# Predicted effects of edits to a nanobody against a Trm112 family protein

The target is a Trm112 family protein from Nitrospirota.

Target sequence: MAERTEAKRPVNIDKELLAILCCPDTKQDVSLADEALIAKLNEAVTRGQLKNRANKPVTESLDGGLIRGDRKILYPIREDIPVMLIEEGIPLEGMI

Starting nanobody sequence: EVQLVESGGGLVQAGGSLRLSCVASGITSLSPYVAWYRQPPGNERDWVATIYLDRTRYADSVKGRFTVSRDNAKNTLYLQMNSLEPEDTATYYCWDYQRQIWGQGTLVTVSS

Predicted structure:
């Protein structure tokens, strides 16, 4: 049974939560990443080629993400829950 | 079992103050992003305030009167409510965005 890519399902995040979230490191605003970027990241997850800021492999596919305003870091969303931890951030260098 | 437990509700005269508390049981901490909501009698549950890191946001109806805060050493979320009005009468709930759980609520009644 092939594992589904999760990039196409729209995430559902409480609007009041989304309005207050920011990068936990730099406090820059974040916004929902587009589906094309999430699909690209999930391809890298499948190939074992995506690492977070702790230099650990990202082994679970993403349902979505919150991209930092400078577009350098993405924070994963899994099951509609944002992962707002510095070490779980995904550097986007070379991906966009 | 994880439960959120609100306390501090009660009867207060208009113009008075109350401080609500929310603490998690069954775990060691509330999540980093938490909120207060309230449900007036016979009405929908309305957002009141959210806290994340050092950021706070408030519904327009409570700005300047209510303050959300947290004490990380006690793993407790607070809502300081000042200048209470009869329209603030509601059951107040805390909401843990990460765990997607509500507390059971604490009733605040503001008399004129």

Every structure and binding effect reported here is a computed prediction; nothing was measured. Residues are numbered sequentially along each chain.

## Round 1: p.Arg55Ile

With p.Arg55Ile applied to the starting design, binding to the target is presumably reduced. Arg55 sits in CDR2, where its side chain hydrogen-bonds to the backbone of the target's Ile20 and Leu21 and packs against Ile20 and Cys22. The model gives no reliable placement for Ile55, so its new contacts cannot be read. A likely reason for the loss is that isoleucine has no polar group with which to replace those hydrogen bonds. Arg55 stays.

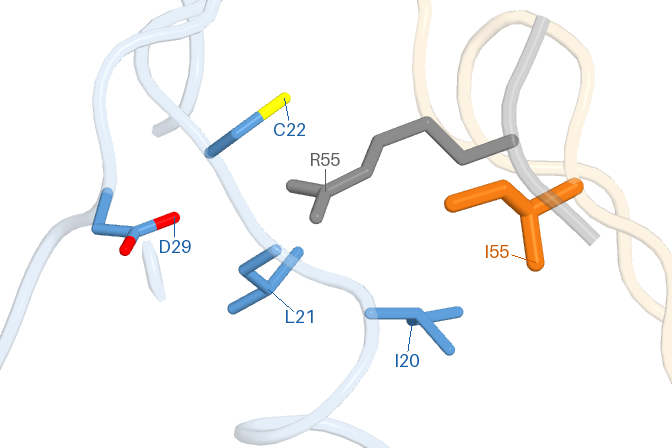
Close-up of p.Arg55Ile, with the old side chain in gray, the new one in orange and the target's Ile20, Leu21, Cys22 and Asp29 in blue. In every panel, a dashed line is a polar contact in that particular model; the description keeps to bonds found in a majority of the models.

## Round 2: p.Arg55Phe

Relative to the running best, still the starting design, p.Arg55Phe is predicted to make the nanobody a far poorer binder of the target. The same arginine contacts are at stake: hydrogen bonds to the backbone of the target's Ile20 and Leu21, and packing on Ile20 and Cys22. Phenylalanine is large and nonpolar, and it too lacks a side-chain group that could restore the hydrogen bonds, which probably contributes. Its position is not modelled with confidence, so the size of the drop remains unexplained. The edit is dropped.

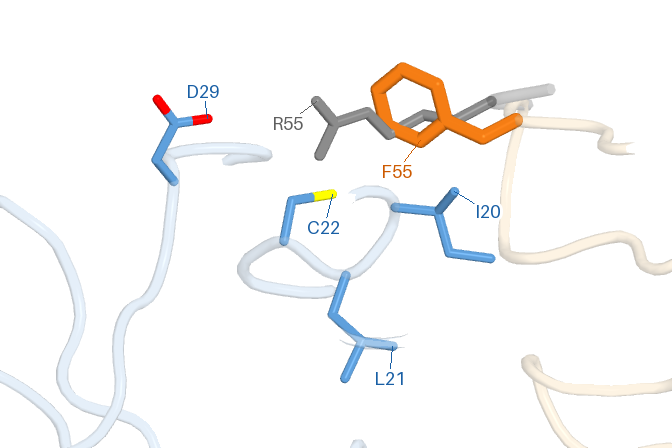
Close-up of p.Arg55Phe, with the target's Ile20, Leu21, Cys22 and Asp29.

## Round 3: p.Asp54Leu

p.Asp54Leu is a predicted loss for binding. In the running best, Asp54 in CDR2 forms a salt bridge with the target's Lys27. Leu54 has no steady contact with the target, and the neighboring Leu53 of the nanobody moves its packing from the target's Pro24 to Lys27. The loss plausibly reflects the missing charge pair, since leucine cannot offer a negative charge to a lysine. Asp54 is kept.

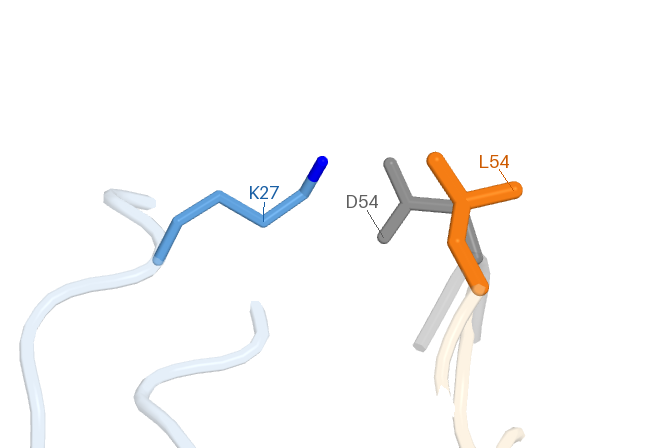
Close-up of p.Asp54Leu, with the target's Lys27.

## Round 4: p.Thr50Ile

Carrying p.Thr50Ile, the nanobody is, in relation to the running best, predicted to be about unchanged in binding. Thr50, in CDR2, has only a marginal contact with the target's Ile20. Ile50 packs on both Leu17 and Ile20, as a larger nonpolar side chain might be expected to do beside these helix residues. Elsewhere, Leu53 gains packing on the target's Lys27, while Tyr97 in CDR3 loses its packing on Leu17. The gains and the loss may roughly cancel. The edit is not carried forward.

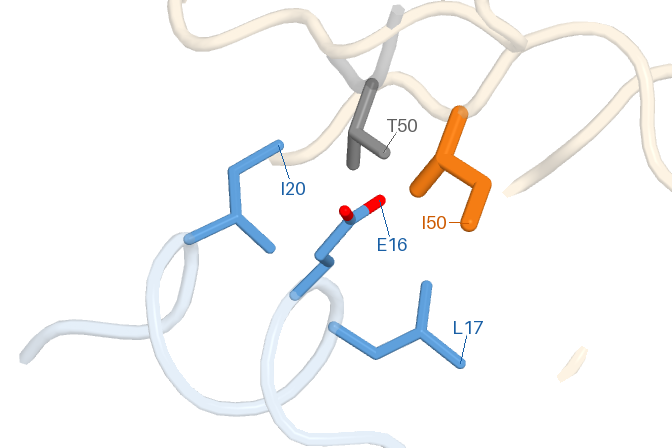
Close-up of p.Thr50Ile, with the target's Glu16, Leu17 and Ile20.

## Round 5: p.Thr28Ile and p.Tyr33Phe

Were the nanobody to take on p.Thr28Ile and p.Tyr33Phe together, the expected result would be an improvement in binding. Both positions lie in CDR1. Residue 28 has no steady contact with the target before or after the edit. Tyr33 packs on the target's Leu21, Pro82 and Met84 and hydrogen-bonds to the backbone of Pro82; Phe33 gives up that bond and packs on Leu17, Leu21 and Met84. Gln98 in CDR3 now hydrogen-bonds to the backbone of Pro82 and packs on Met84. Phenylalanine may suit this largely nonpolar surface better than tyrosine, but the round does not separate the two edits. Both enter the running best.

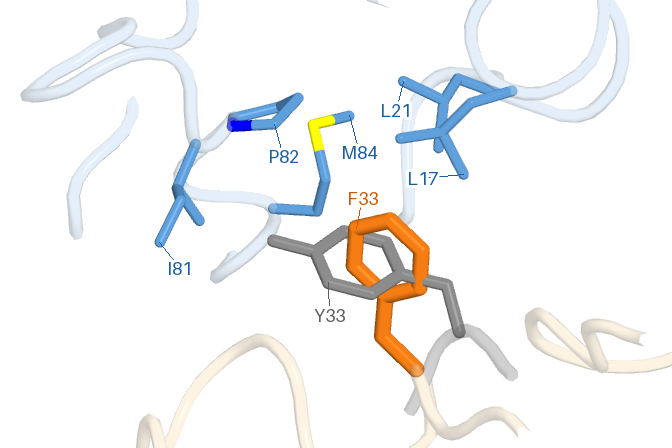
Close-up of p.Tyr33Phe, with the target's Leu17, Leu21, Ile81, Pro82 and Met84.

## Round 6: p.Arg57Tyr

With p.Arg57Tyr applied, binding to the target is presumably enhanced. In the running best, Arg57 in CDR2 forms a salt bridge with the target's Glu16 and packs on Glu16 and Ile20. Tyr57 gives up the salt bridge, hydrogen-bonds to the target's Asp14 and packs on Glu16, Leu17 and Ile20. The broader contact with nonpolar Leu17 and Ile20 may outweigh the lost charge pair. Tyr57 becomes part of the running best.

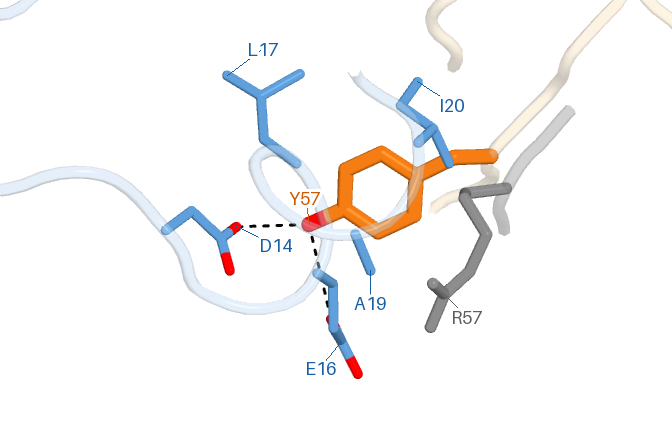
Close-up of p.Arg57Tyr, with the target's Asp14, Glu16, Leu17, Ala19 and Ile20.

## Round 7: p.Phe33Leu

Relative to the running best, p.Phe33Leu is predicted to make the nanobody a roughly equivalent binder of the target. Phe33 packs on the target's Leu17, Leu21, Pro82 and Met84. Leu33 keeps only light contact with Leu17, Leu21 and Pro82, and Gln98 loses its packing on Met84. These thinner contacts would suggest a penalty that the prediction does not show. One possible reading is that leucine's nonpolar character is enough here, even without an aromatic ring. Phe33 is retained.

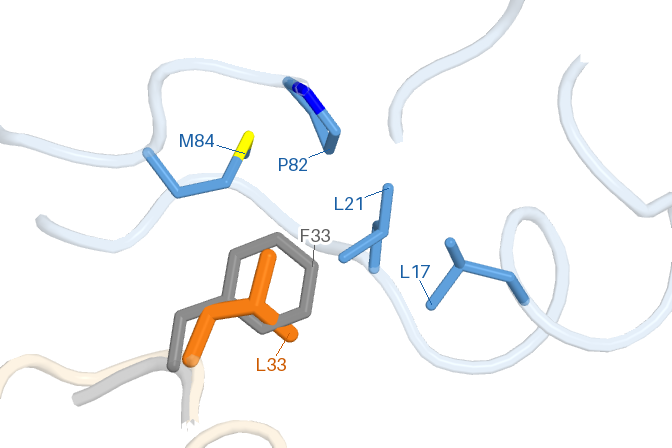
Close-up of p.Phe33Leu, with the target's Leu17, Leu21, Pro82 and Met84.

## Round 8: p.Gln98Met

p.Gln98Met is a large predicted loss for binding. Gln98, in CDR3, hydrogen-bonds to the backbone of the target's Pro82 and Met84 and packs on Val83, Met84 and Leu85. Met98 keeps all of that packing but makes neither hydrogen bond. Because the packing survives, the lost hydrogen bonds are the likeliest cause: methionine has no amide group to replace the one in glutamine. Gln98 stays.

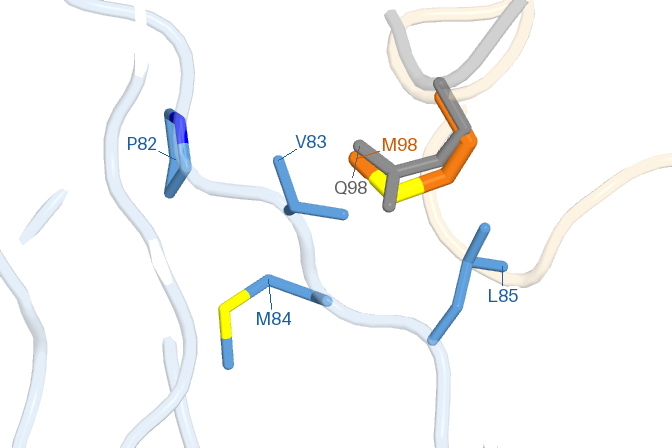
Close-up of p.Gln98Met, with the target's Pro82, Val83, Met84 and Leu85.

## Round 9: p.Phe33Lys and p.Tyr52Lys

Carrying p.Phe33Lys and p.Tyr52Lys, the nanobody is, in relation to the running best, predicted to be severely impaired in binding. Phe33 packs on the target's Leu17, Leu21, Pro82 and Met84. Tyr52, in CDR2, packs on Ile20, Leu21, Cys22 and Met84 and hydrogen-bonds to the backbone of Cys22. Neither lysine is placed reliably. Two positive charges are probably a poor match for so nonpolar a surface, although the round cannot show which lysine does more harm. Neither edit is kept.

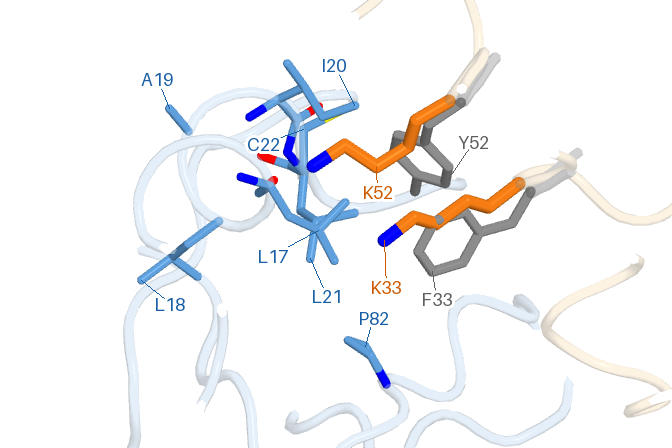
Close-up of p.Phe33Lys and p.Tyr52Lys laid onto the earlier design's pose, with target residues including Leu17, Ile20, Leu21, Cys22 and Pro82.

## Round 10: p.Arg55His

Were the nanobody to take on p.Arg55His, the expected result would be a large loss of binding. In the running best, Arg55 hydrogen-bonds to the backbone of the target's Ile20 and packs on Ile20 and Cys22. His55 retains the hydrogen bond and the packing on Ile20, losing only the contact with Cys22. Histidine is smaller than arginine and reaches less of the target, but that one missing contact hardly accounts for so large a drop. Arg55 remains.

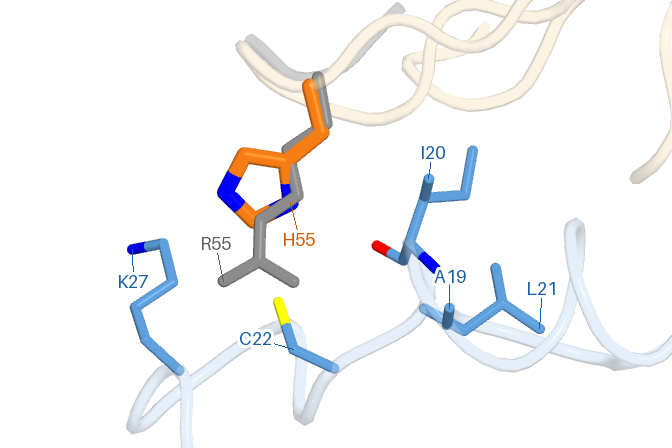
Close-up of p.Arg55His, with the target's Ala19, Ile20, Leu21, Cys22 and Lys27.

## Round 11: p.Tyr57Val

With p.Tyr57Val applied, binding to the target is presumably enhanced. Tyr57 hydrogen-bonds to the target's Asp14 and packs on Glu16, Leu17 and Ile20. Val57 loses the hydrogen bond and its own contact with Leu17 but still packs on Glu16 and Ile20, while the nanobody's Thr50 now packs on Leu17. Asp60, in the framework, comes close to Glu16, a pairing of like charges that should not help. A compact nonpolar side chain seems sufficient here, though the contacts do not clearly explain the gain. Val57 joins the running best.

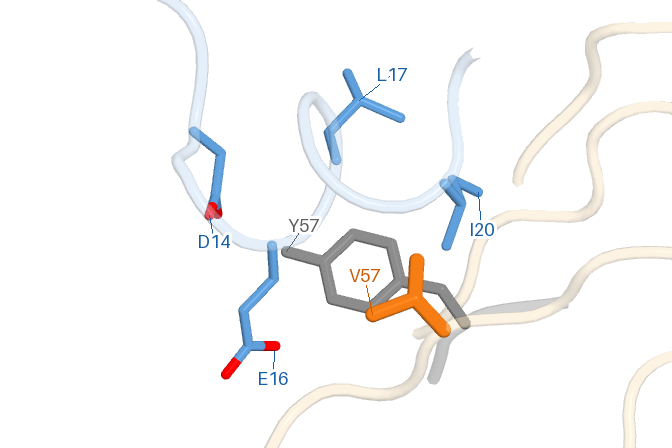
Close-up of p.Tyr57Val, with the target's Asp14, Glu16, Leu17 and Ile20.

## Round 12: p.Phe33Tyr

Relative to the running best, p.Phe33Tyr is predicted to make the nanobody a far poorer binder of the target. This edit restores the starting residue at position 33 while leaving Ile28 and Val57 in place. Tyr33 regains the hydrogen bond to the backbone of the target's Pro82 and packs on Leu21, Pro82 and Met84, but loses the contact with Leu17. The added hydroxyl may cost more in this nonpolar setting than its hydrogen bond returns. Phe33 is kept.

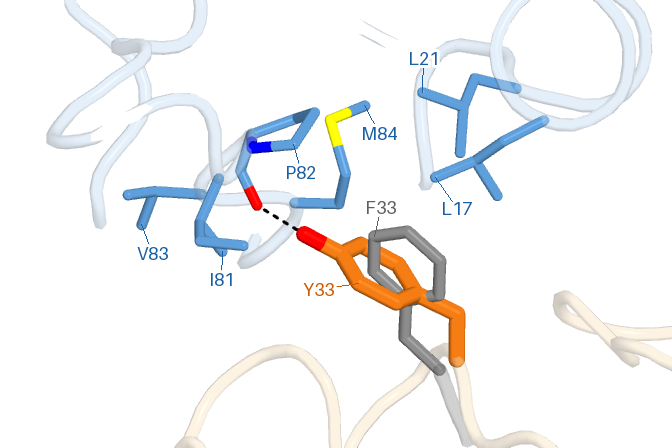
Close-up of p.Phe33Tyr, with the target's Leu17, Leu21, Ile81, Pro82, Val83 and Met84.

## Round 13: p.Phe33Tyr and p.Val57Arg

The pair p.Phe33Tyr and p.Val57Arg is a large predicted loss for binding. Tyr33 now packs only on the target's Leu17. Arg57 forms a salt bridge with Glu16 and packs on Ile20, and Asp54 forms one with Lys27. Thr50 loses its packing on Leu17, and Asp60 no longer sits near Glu16. Two favorable charge pairs evidently do not compensate for the shrunken nonpolar contact at position 33. Since p.Phe33Tyr alone is also predicted to be far worse, the share due to Arg57 is unclear. Neither edit is adopted.

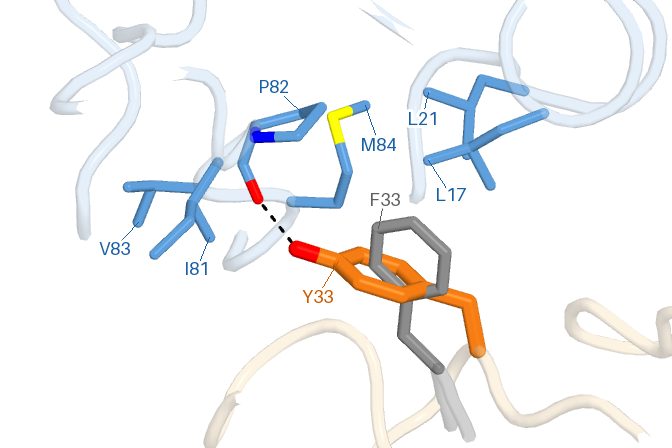
Close-up of p.Phe33Tyr from the paired edit, with the target's Leu17, Leu21, Ile81, Pro82, Val83 and Met84.

## Round 14: p.Arg55Pro

Carrying p.Arg55Pro, the nanobody is, in relation to the running best, predicted to be impaired in binding. Pro55 packs on the target's Ile20 but loses arginine's hydrogen bond to the Ile20 backbone and its packing on Cys22. Thr50 also loses its contact with Leu17, and Asp60 moves away from Glu16. Proline's short nonpolar side chain cannot make the hydrogen bond, a plausible source of the loss. Arg55 stays in place.

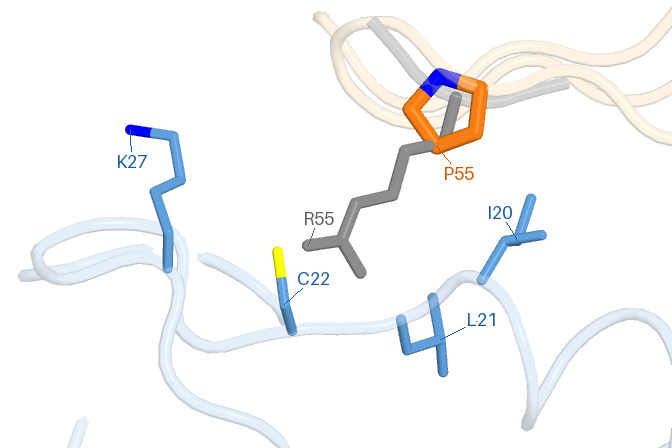
Close-up of p.Arg55Pro, with the target's Ile20, Leu21, Cys22 and Lys27.

## Round 15: p.Phe33Met and p.Tyr52Glu

Were the nanobody to take on p.Phe33Met and p.Tyr52Glu, the expected result would be a large loss of binding. Met33 packs on the target's Ile20 and Leu21, no longer reaching Leu17, Pro82 or Met84. Glu52 has only slight contact with Ile20, in place of tyrosine's wide packing and its hydrogen bond to the Cys22 backbone. The whole binding pose shifts: Trp47 gains contacts with Asp14 and Leu17, while Arg55 loses Cys22 and Gln100 loses Ile81. A negative charge is probably ill suited to the nonpolar surface under Tyr52, but the two effects are not separated. Both edits are set aside.

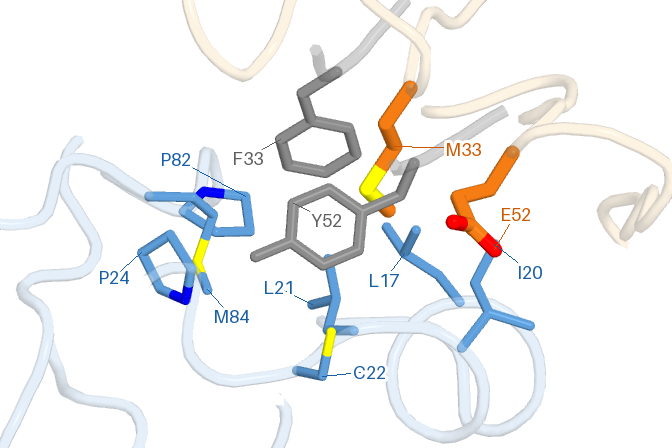
Close-up of p.Phe33Met and p.Tyr52Glu, with target residues including Leu17, Ile20, Leu21, Cys22, Pro82 and Met84.

## Round 16: p.Asp54Ser and p.Gln98Ala

With p.Asp54Ser and p.Gln98Ala applied, binding to the target is presumably much reduced. Residue 54 has no steady contact with the target either before or after the edit. Ala98 still packs on Val83 and Leu85 but loses the packing on Met84 and both hydrogen bonds, to the backbone of Pro82 and Met84. Val57 also loses its packing on Ile20. Alanine's small, nonpolar side chain cannot replace glutamine's polar contacts, which is the likelier cause, although the edits were made together. The running best is unchanged.

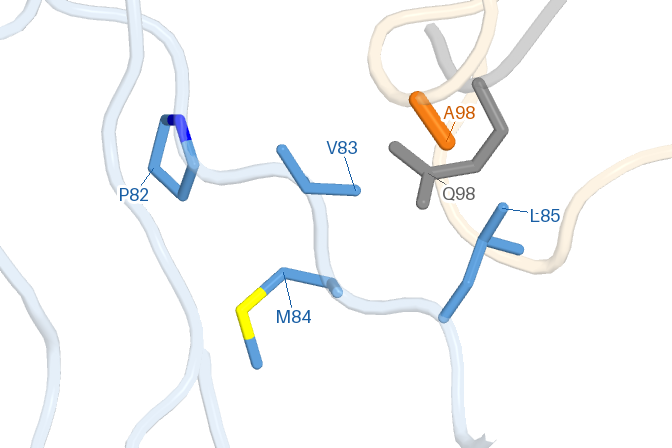
Close-up of p.Gln98Ala, with the target's Pro82, Val83, Met84 and Leu85.

## Round 17: p.Phe33Ile and p.Arg55Tyr

Relative to the running best, p.Phe33Ile and p.Arg55Tyr together are predicted to make the nanobody a far poorer binder of the target. Ile33 packs only on the target's Met84. Tyr55 packs on Ile20, Cys22 and Lys27 but lacks arginine's hydrogen bond to the Ile20 backbone. Thr50 loses Leu17 and Gln98 loses Leu85, while Pro32 gains Leu85. The narrower contact at position 33 and the missing hydrogen bond at position 55 may both contribute; their shares cannot be told apart. Neither edit is carried forward.

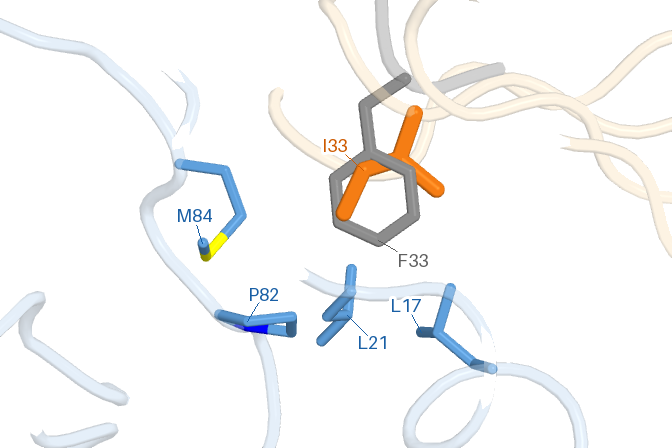
Close-up of p.Phe33Ile, with the target's Leu17, Leu21, Pro82 and Met84.

## Overall best design

The overall best is the design reached in round 11, which carries p.Thr28Ile, p.Tyr33Phe and p.Arg57Val relative to the start. It is predicted to bind far better than the starting design, and its modelled interface is confident.

Final nanobody sequence: EVQLVESGGGLVQAGGSLRLSCVASGIISLSPFVAWYRQPPGNERDWVATIYLDRTVYADSVKGRFTVSRDNAKNTLYLQMNSLEPEDTATYYCWDYQRQIWGQGTLVTVSS

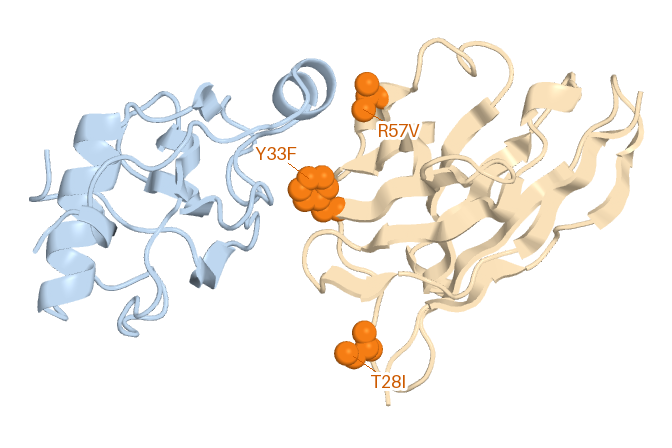
The whole final complex, with the target in pale blue, the nanobody in pale orange and the side chains that differ from the start as orange spheres.

## What this target favors in a binder

The predictions favor a nonpolar center flanked by a few well-placed polar side chains. Position 33 faces the target's Leu17, Leu21, Pro82 and Met84 and calls for a nonpolar side chain. Phenylalanine serves well and leucine about equally, whereas tyrosine is predicted to be far worse in the improved design. Lysine, methionine and isoleucine appear there only in losing pairs, so their own effects remain open.

Tyr52 combines packing on Ile20, Leu21, Cys22 and Met84 with a hydrogen bond to the Cys22 backbone. Keeping it is the cautious choice: lysine and glutamate both fail there, though always alongside a change at position 33.

Arg55 and Gln98 are best left alone. No replacement tried at position 55 is predicted to match arginine, and the histidine result shows that keeping one hydrogen bond is not enough. At position 98, packing without glutamine's hydrogen bonds to the backbone of Pro82 and Met84 is predicted to fall far short.

Position 57, beside Glu16 and Ile20, favors valine over tyrosine and tyrosine over arginine, so a salt bridge to Glu16 is not required. Position 50 tolerates either threonine or isoleucine, at least in the starting design. Asp54 matters in the starting design, where it pairs with Lys27, but it has no steady contact in the final one. The contribution of Ile28 is unknown. Asp60 near Glu16 remains an unfavorable pairing of like charges that none of the edits tests directly.